The surface this nanobody covers is a mixed one: a loop rich in aromatic side chains, a neighbouring stretch of helix, and several strands where hydrophobic residues lie alongside charged ones. It belongs to a bacterial protein annotated as containing a calcium/calmodulin-dependent protein kinase II association domain. All structures and effects described here come from computation, and none has been measured in an experiment.

The target sequence: MIPLPASEKEVLPVSSKSNTGDVDKEQDILELLRRQLQSVWDSDIATYRKTVAPDCSFFEWYIYPFRIDGLDFHMRELGVHREVLGGSPDPLEEPERVFEHEILQPRVQVYDKTAIVTYTFMVRAVLPDKVIHKSHNETRVFHNFGSDEEPDWKLVHCHKSPMATKDSLEVLRS

The starting nanobody: EVQLVESGGGLVQAGGSLRLSCVASGITINDFAMAWYRQPPGNERDWVATIIRGITFYADSVKGRFTVSRDNAKNTLYLQMNSLEPEDTATYYCWDFFFDIWGQGTLVTVSS

This is the structural model for those sequences.
């Protein structure tokens, strides 16, 4: 157990980086992040569309190795439209698995109408005889299309980067 | 154990066809993204195709000629390669996103 300073509020690093930073703005953005990520896991198309700018750009190495431009392209690849995919496996043919996710060590940096959010994203897969963890790093950039009084923060860029593994490093060396 | 094993490579003449297989064990392959990559001799590994929940994506150089698919009953990922060209010569690798594992590769040689 690592001792905390005199006040947990006073230690929060959010205030050390931005002259225009506001703890309330940073919490609002973290809540937006949580809602956005949950909307993907729940296949909640309406919420996801509301949180992403139409011209948003993405780096998601596991889908496409180059930049993805535009929300419409990105929505197709999320697989949130099972009815448009057709032929999806029967749930009975896919053993029930619990996939859980966690946002680890999130940090928000606010610069006027721009917010940069960084964190490690962890997915936990429960298999019949073990639990597997898979993590990668994410950077999300949000822009406030509204005002300070009536903010309208939307995702304008997402960059996902894999974490190097022993196997990945071995491929690079061979 | 989670393993990916590619097969089906070989020597083929330009204009020919070949089907690669990637057999997975220890996982059900239709849960997450899987991809085919290739490494031409003396060059870096290039992305070829991705399949995720039945949606497919292709590199421009193979679009219309290659088809990625899955067979859930056999727990196998396929790459159907048609109208092969000498520049398709490479070692082809299967990759699984979630476990971040690669197969050992299968060599495809396209002669003119």
């Amino acid at each position: 157990m690592i001792p905390l300073p005199a006040s947990e509020k006073e230690v929060l690093p959010v205030s050390s980086k931005s002259n225009t930073g506001d703890v309330d703005k940073e919490q609002d953005i973290l809540e937006l992040l949580r809602r956005q990520l949950q909307s993907v896991w729940d296949s909640d198309i309406a919420t996801y569309r509301k949180t992403v700018a139409p011209d948003c750009s993405f780096f998601e190495w596991y889908i496409y190795p180059f930049r993805i431009d535009g929300l419409d392209f990105h929505m197709r690849e999320l697989g949130v439209h099972r009815e448009v995919l057709g032929g999806s496996p029967d749930p009975l043919e896919e053993p029930e698995r619990v996939f859980e996710h966690e946002i680890l060590q999130p940090r928000v940096q606010v610069y006027d109408k721009t917010a940069i959010v960084t964190y490690t994203f962890m997915v936990r897969a429960v298999l019949p005889d073990k639990v597997i963890h898979k993590s990668h790093n994410e950077t999300r950039v949000f822009h406030n299309f509204g005002s300070d009084e009536e903010p309208d923060w939307k995702l304008v860029h997402c960059h996902k980067s894999p974490m190097a593994t022993k196997d990945s490093l071995e491929v690079l060396r061979s | 154990e989670v393993q990916l094993v590619e097969s089906g490579g070989g020597l083929v003449q330009a204009g020919g066809s070949l089907r690669l297989s990637c057999v997975a064990s220890g996982i059900t392959i239709n849960d997450f993204a899987m991809a085919w990559y290739r490494q031409p001799p003396g060059n870096e590994r290039d992305w070829v195709a991705t399949i995720i929940r039945g949606i497919t994506f292709y590199a421009d150089s193979v679009k219309g000629r290659f088809t990625v698919s899955r067979d859930n009953a056999k727990n196998t990922l396929y790459l159907q390669m048609n109208s092969l060209e000498p520049e398709d010569t490479a070692t082809y690798y299967c990759w699984d996103f979630f476990f971040d594992i690669w197969g050992q590769g299968t060599l495809v040689t396209v002669s003119s």

Residues are numbered sequentially along each chain, with no antibody numbering scheme. In the starting model, binder residues A33, W47, T50, F57, W95 and F97 gather around the target's loop from W61 to P65. Binder F32, F98 and F99 meet the strands, and binder D31 forms a salt bridge with target R97. Each candidate is built on the baseline, the best design so far, and compared with it.

The first candidate, G54->S in CDR2, is predicted to be neutral. Neither the glycine nor the serine keeps a steady contact with the target, so the added hydroxyl has no evident partner. The baseline keeps its glycine.

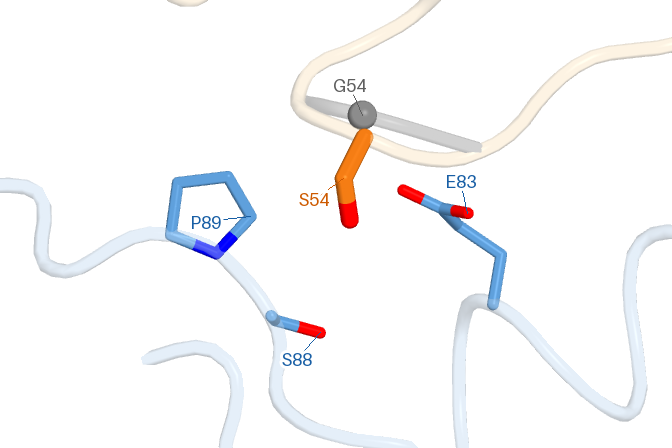
G54->S near target E83, S88 and P89, with the old side chain in gray, the new one in orange and target residues in blue, as in all the close-ups. Only one of the repeated predictions is pictured each time, with dashes for its possible hydrogen bonds; the text counts only contacts that most of the models share.

In CDR1, D31->F/F32->W is also predicted to be neutral. The tryptophan extends position 32's reach from target F99 to W41 and V123 as well. The new phenylalanine, however, only grazes target F99 and gives up the salt bridge to R97, while the pose shifts and binder A33 loses target Y62. Gains and losses may cancel, and neither edit is kept.

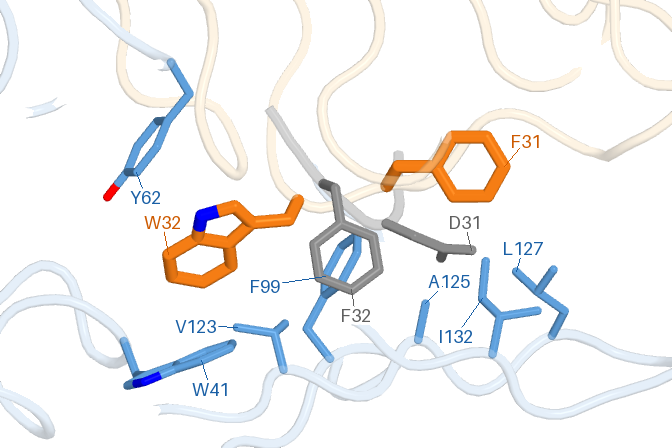
D31->F/F32->W with target W41, Y62, F99 and V123.

D31->L/F97->L is predicted to be deleterious. The baseline's D31 pairs with target R97, despite sitting near the like-charged E94, and its F97 in CDR3 rests against target W61 and Y62. With both replaced, the nanobody has no reliable placement. Since the previous candidate tolerated losing the aspartate, suspicion falls on the missing aromatic ring, though that edit is not tested alone.

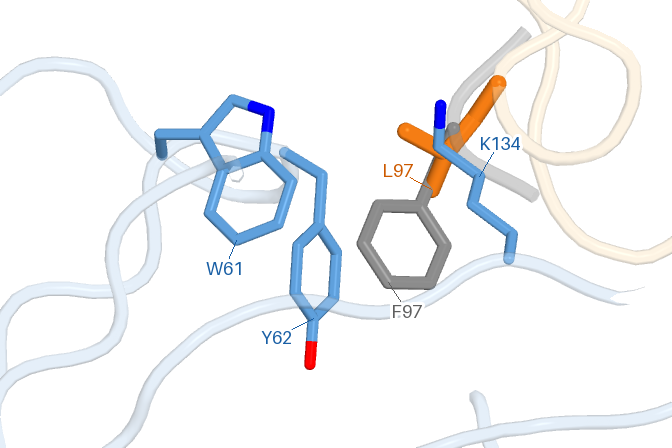
F97->L beside target W61, Y62 and K134.

For R53->V/W95->Y, the predicted effect is deleterious. Binder R53 in CDR2 only brushes target L85, whereas W95 in CDR3 lies against W61 and Y62. A tyrosine may cover that aromatic pair less well, but the model settles on no clear arrangement and either edit could be responsible.

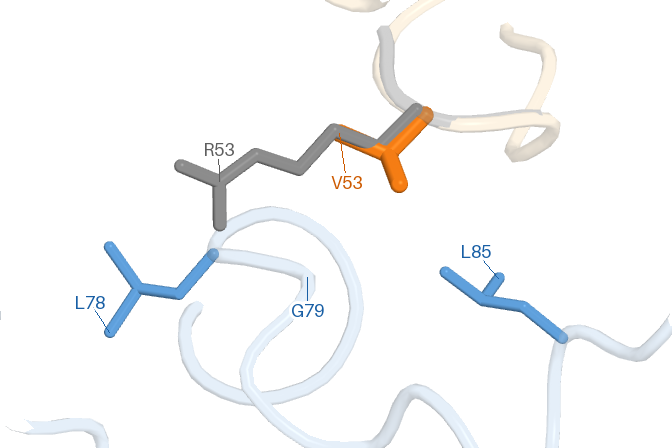
R53->V near target L78, G79 and L85.

The CDR3 pair F98->Q/F99->V is predicted to be deleterious too. Binder F98 normally covers target V123, A125, I132 and K134, with binder F99 also leaning on I132. The variant cannot be positioned with confidence, plausibly because a polar amide and a short side chain are poor cover for a largely hydrophobic patch. The baseline is unchanged.

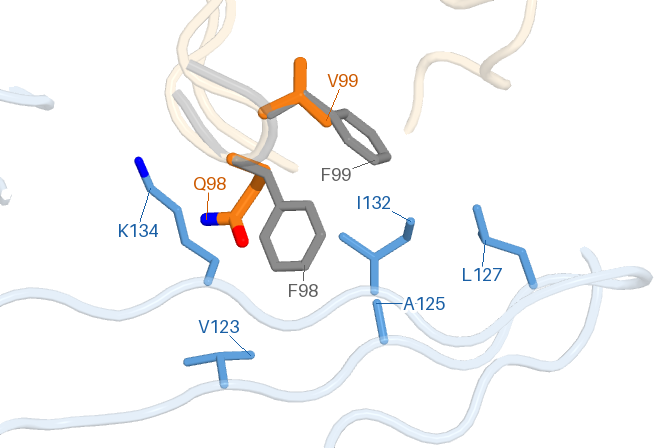
F98->Q/F99->V over target V123, A125, I132 and K134.

On its own, R53->Y is predicted to be deleterious, and it leaves the binding mode uncertain. The arginine's glancing contact with target L85 does not explain this. The result does suggest that the valine at this position could have contributed to the earlier setback.

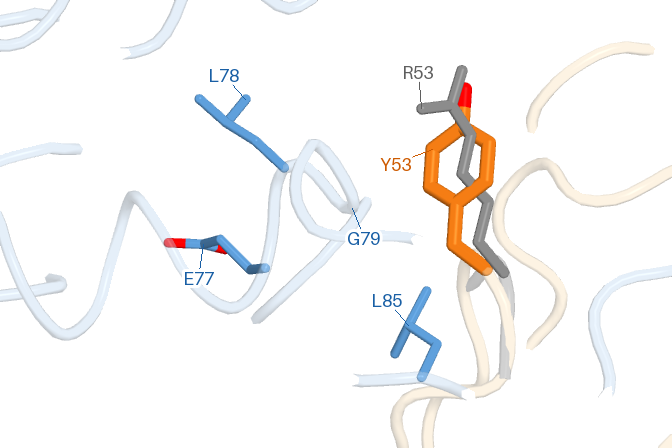
R53->Y near target E77, L78, G79 and L85.

W95->Y/F99->L gives another deleterious prediction. It shrinks the binder's ring against target W61 and Y62 and removes the one against I132, and no dependable complex emerges. Both candidates carrying Y95 fare poorly, but each has a second edit, so the tyrosine's share remains unknown.

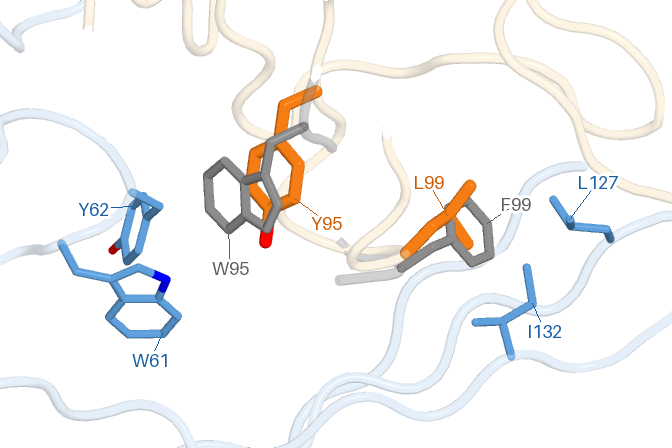
W95->Y/F99->L with target W61, Y62, L127 and I132.

N30->E, in CDR1, is predicted to be deleterious. The asparagine has no lasting target contact, yet the glutamate variant lacks a convincing fit. One possibility is repulsion, since the edit adds a second acid beside binder D31, already close to target E94. The starting design remains the baseline.

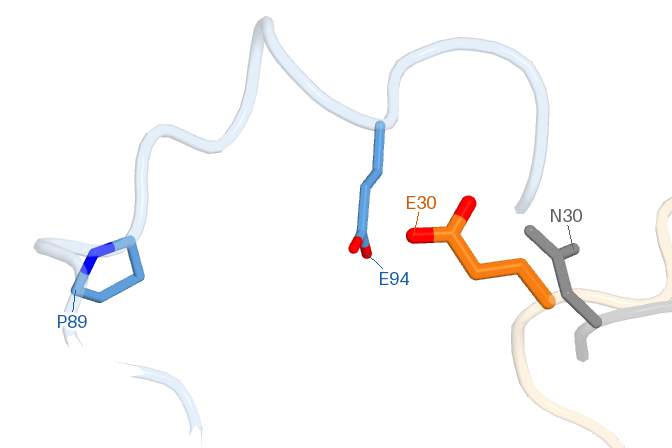
N30->E near target P89 and E94.

I52->Y, in CDR2, is predicted to be beneficial. The isoleucine makes no steady contact, whereas the tyrosine reaches target Y62 and I63. The pose shifts, and binder R53 comes to rest against target H81. A longer, flat side chain seems to fill unused space beside the aromatic loop, and this candidate becomes the baseline.

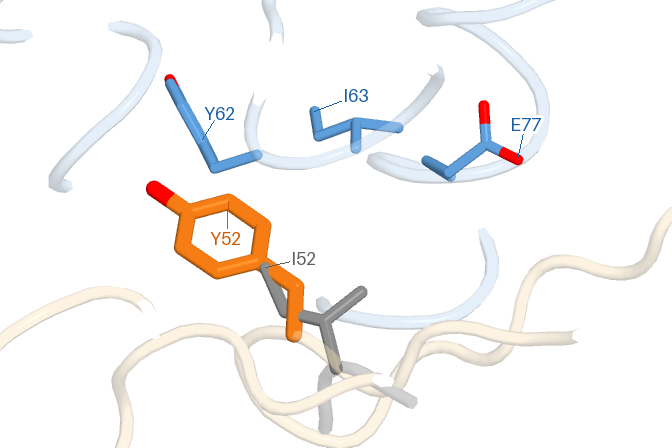
I52->Y with target Y62, I63 and E77.

With R53->L/F98->N, the prediction is strongly deleterious. In the new baseline, binder R53 hydrogen-bonds to the backbone of target V40 as well as touching H81, and a leucine side chain cannot make that bond. Asparagine meanwhile puts a polar group where F98 covered target V123, A125 and I132. Either loss could explain why the model no longer finds a trustworthy pose, and both edits are dropped.

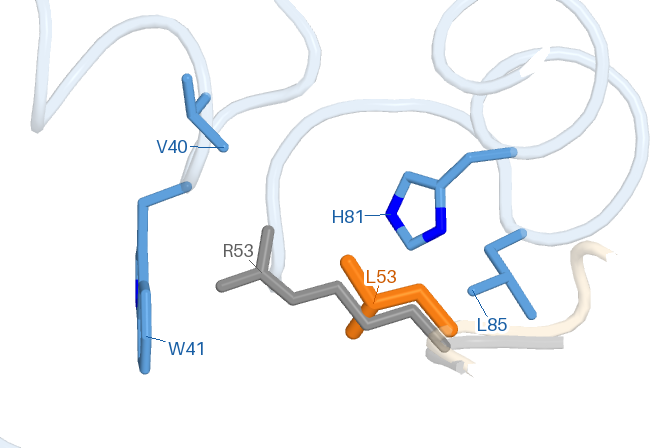
R53->L near target V40, W41, H81 and L85.

G26->S/F98->Q is likewise predicted to be strongly deleterious, with no well-defined complex. Binder G26 in CDR1 has no steady contact to lose, although glycine can matter for loop shape. The likelier cause is position 98, because every candidate with an amide facing that hydrophobic patch has done badly.

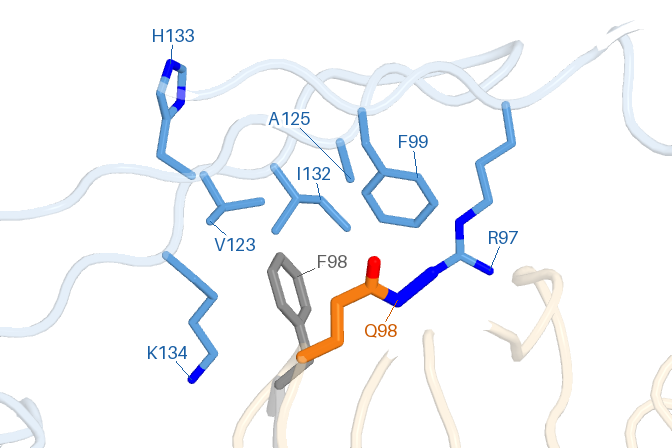
F98->Q with target V123, A125, I132 and K134.

The CDR2 edit I55->S is predicted to be neutral. The isoleucine lies against target E77 on the helix, while the serine just skims E77 and V80. That contact appears to contribute little at this stage, and the baseline retains I55.

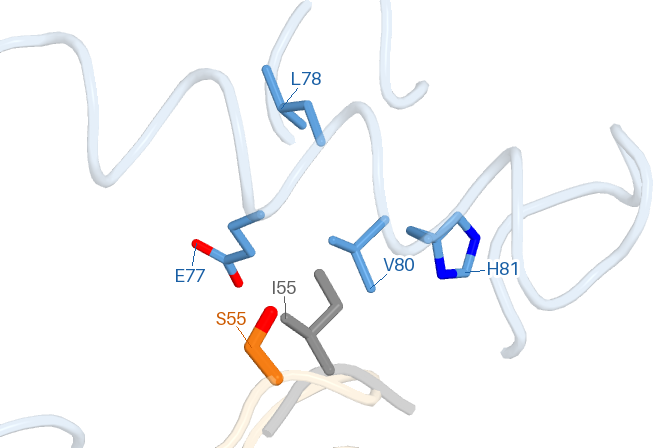
I55->S beside target E77, L78, V80 and H81.

Back in CDR3, F97->Y/F98->L is predicted to be beneficial. The tyrosine preserves the ring's contacts with target W61, Y62 and K134 and the backbone hydrogen bond to K134, then adds a hydrogen bond to H136. The leucine touches less than the phenylalanine did, keeping I132, but it is still hydrophobic. Elsewhere, the backbone of binder G26 gains a hydrogen bond to target K130. The new hydroxyl is an attractive explanation, though the edits cannot be separated, and both enter the baseline.

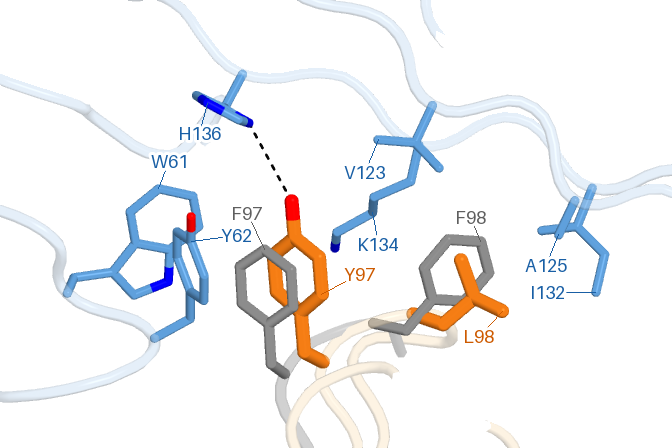
F97->Y/F98->L with target W61, Y62, I132, K134 and H136.

D100->R is predicted to be strongly deleterious. This CDR3 aspartate forms a salt bridge with target K134, and the arginine variant has no credible docked position. Reversing the charge probably turns an attraction into a repulsion right beside the contacts of binder Y97. The aspartate stays.

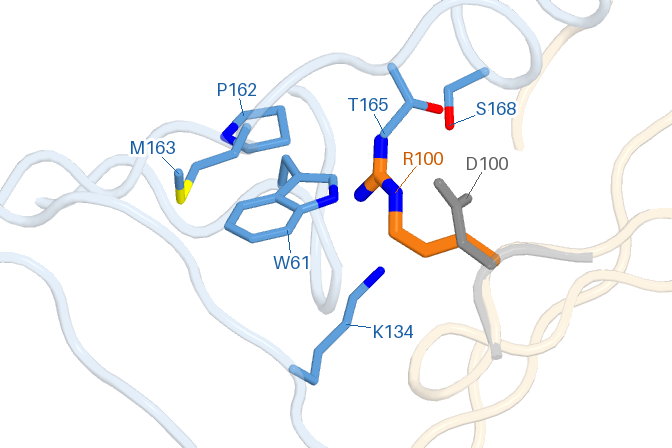
D100->R near target W61, K134, P162 and T165.

For A33->M/Y97->W, the predicted effect is again strongly deleterious. Binder A33 in CDR1 sits against target Y62, and Y97 fits among W61, Y62 and K134 while bonding to H136. Both replacements are bulkier, so crowding around Y62 is a reasonable guess, but the model is too uncertain to show it. Neither is carried forward.

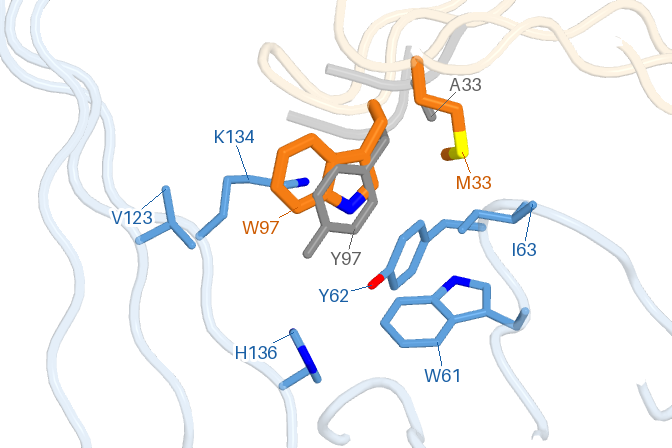
A33->M/Y97->W around target W61, Y62, K134 and H136.

The CDR1 pair I27->E/I29->W is predicted to be beneficial. The old I27 grazes target K130 and I29 has no steady partner. Afterwards, the glutamate makes no regular contact, but the tryptophan lies against target R97, F99 and L127, where a broad ring suits both the arginine and the hydrophobic side chains. Binder N30 now meets target L85, and D31 touches target F99 and hydrogen-bonds to H81, while G26 loses its bond to K130. The contacts point to W29, without a single edit to confirm it, and the baseline takes both changes.

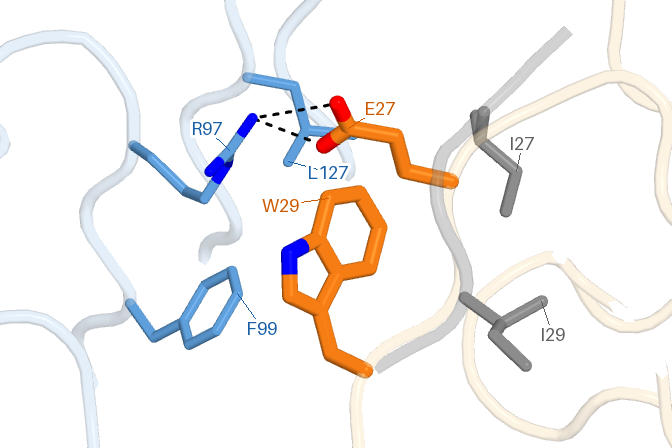
I27->E/I29->W with target R97, F99 and L127.

Y58->V/F99->Y is predicted to be beneficial as well. Position 58 in CDR2 has no steady target contact before or after. At binder position 99, the tyrosine keeps target I132 but loses L127, and binder L98 loses a contact it had with A125 in the baseline. These changes do not account for the improvement, but the pair becomes the new baseline.

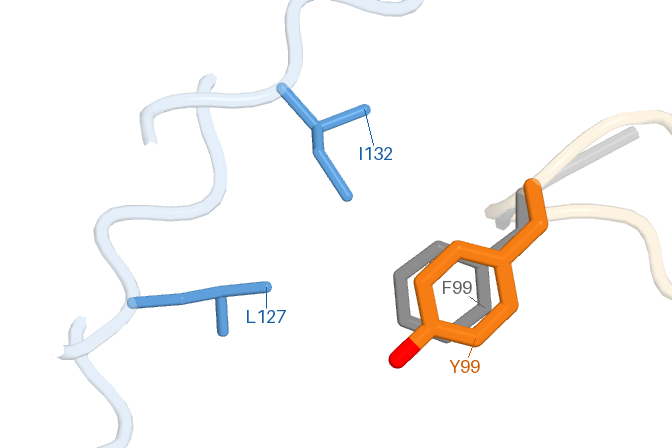
F99->Y beside target L127 and I132.

T50->Y/Y97->H is predicted to be strongly deleterious, leaving the nanobody without a clear seat on the target. Binder T50 in CDR2 nestles against target I63 and hydrogen-bonds to its backbone, a close fit that tyrosine is unlikely to reproduce. Histidine at 97 offers a smaller, more polar ring to target W61, Y62 and K134. Either could be at fault, and the baseline stands.

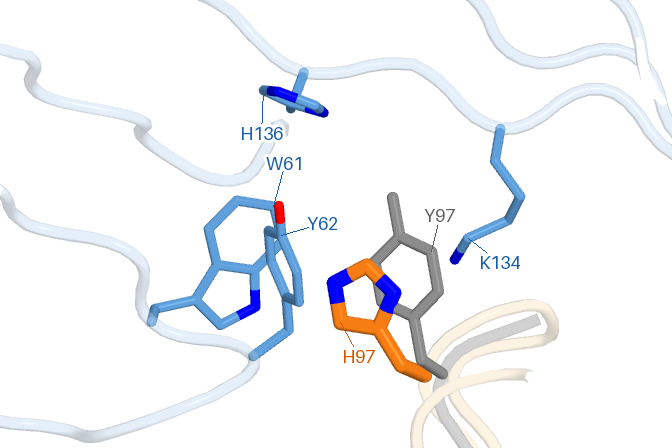
Y97->H with target W61, Y62, K134 and H136.

The best design overall therefore carries I27->E/I29->W/I52->Y/Y58->V/F97->Y/F98->L/F99->Y. It is predicted to be far better than the start, although its modelled interface is only moderately confident.

The final nanobody: EVQLVESGGGLVQAGGSLRLSCVASGETWNDFAMAWYRQPPGNERDWVATIYRGITFVADSVKGRFTVSRDNAKNTLYLQMNSLEPEDTATYYCWDYLYDIWGQGTLVTVSS

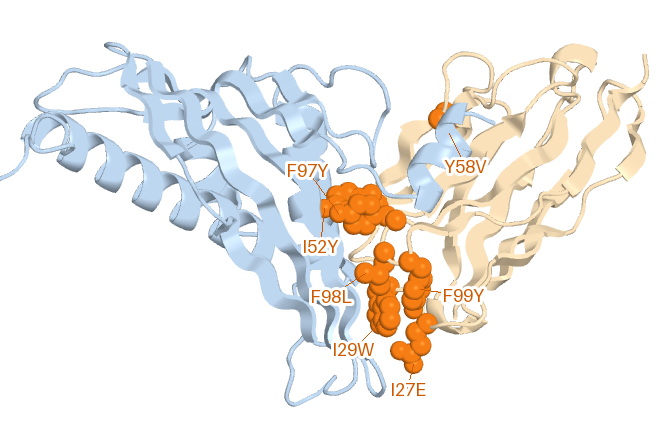
The whole final complex, with the target in pale blue, the binder in pale orange and the side chains that differ from the start as orange spheres.

On this target, the predictions favor a binder that surrounds the W61 to P65 loop with aromatic side chains. Binder W47, Y52, F57, W95 and Y97 do that job, with small residues at 33 and 50 fitting close to the loop. Y52 is the one improvement traced to a single edit. At 97, phenylalanine and tyrosine both serve, and the tyrosine's bond to target H136 does not persist in the final model.

Along the strands, the predictions favor hydrophobic cover: tryptophan at binder position 29 against target R97, F99 and L127, an aromatic residue at 32, and leucine or phenylalanine at 98 with an aromatic neighbour at 99 over target I132. They also favor keeping two charges, binder D100 near target K134 and binder R53, which in the final model forms a salt bridge with E77 and hydrogen bonds to H81 and the V40 backbone. Binder positions 54 and 55 each tolerate serine.

The clearest things to avoid, each tested alone, are arginine at binder position 100, tyrosine at 53 and glutamate at 30. With less certainty, because they come only in pairs, the predictions also disfavor amides at 98, aliphatic residues at 53 and 99, tyrosine at 95, bulk at 33 or 50, and leucine, histidine or tryptophan at 97.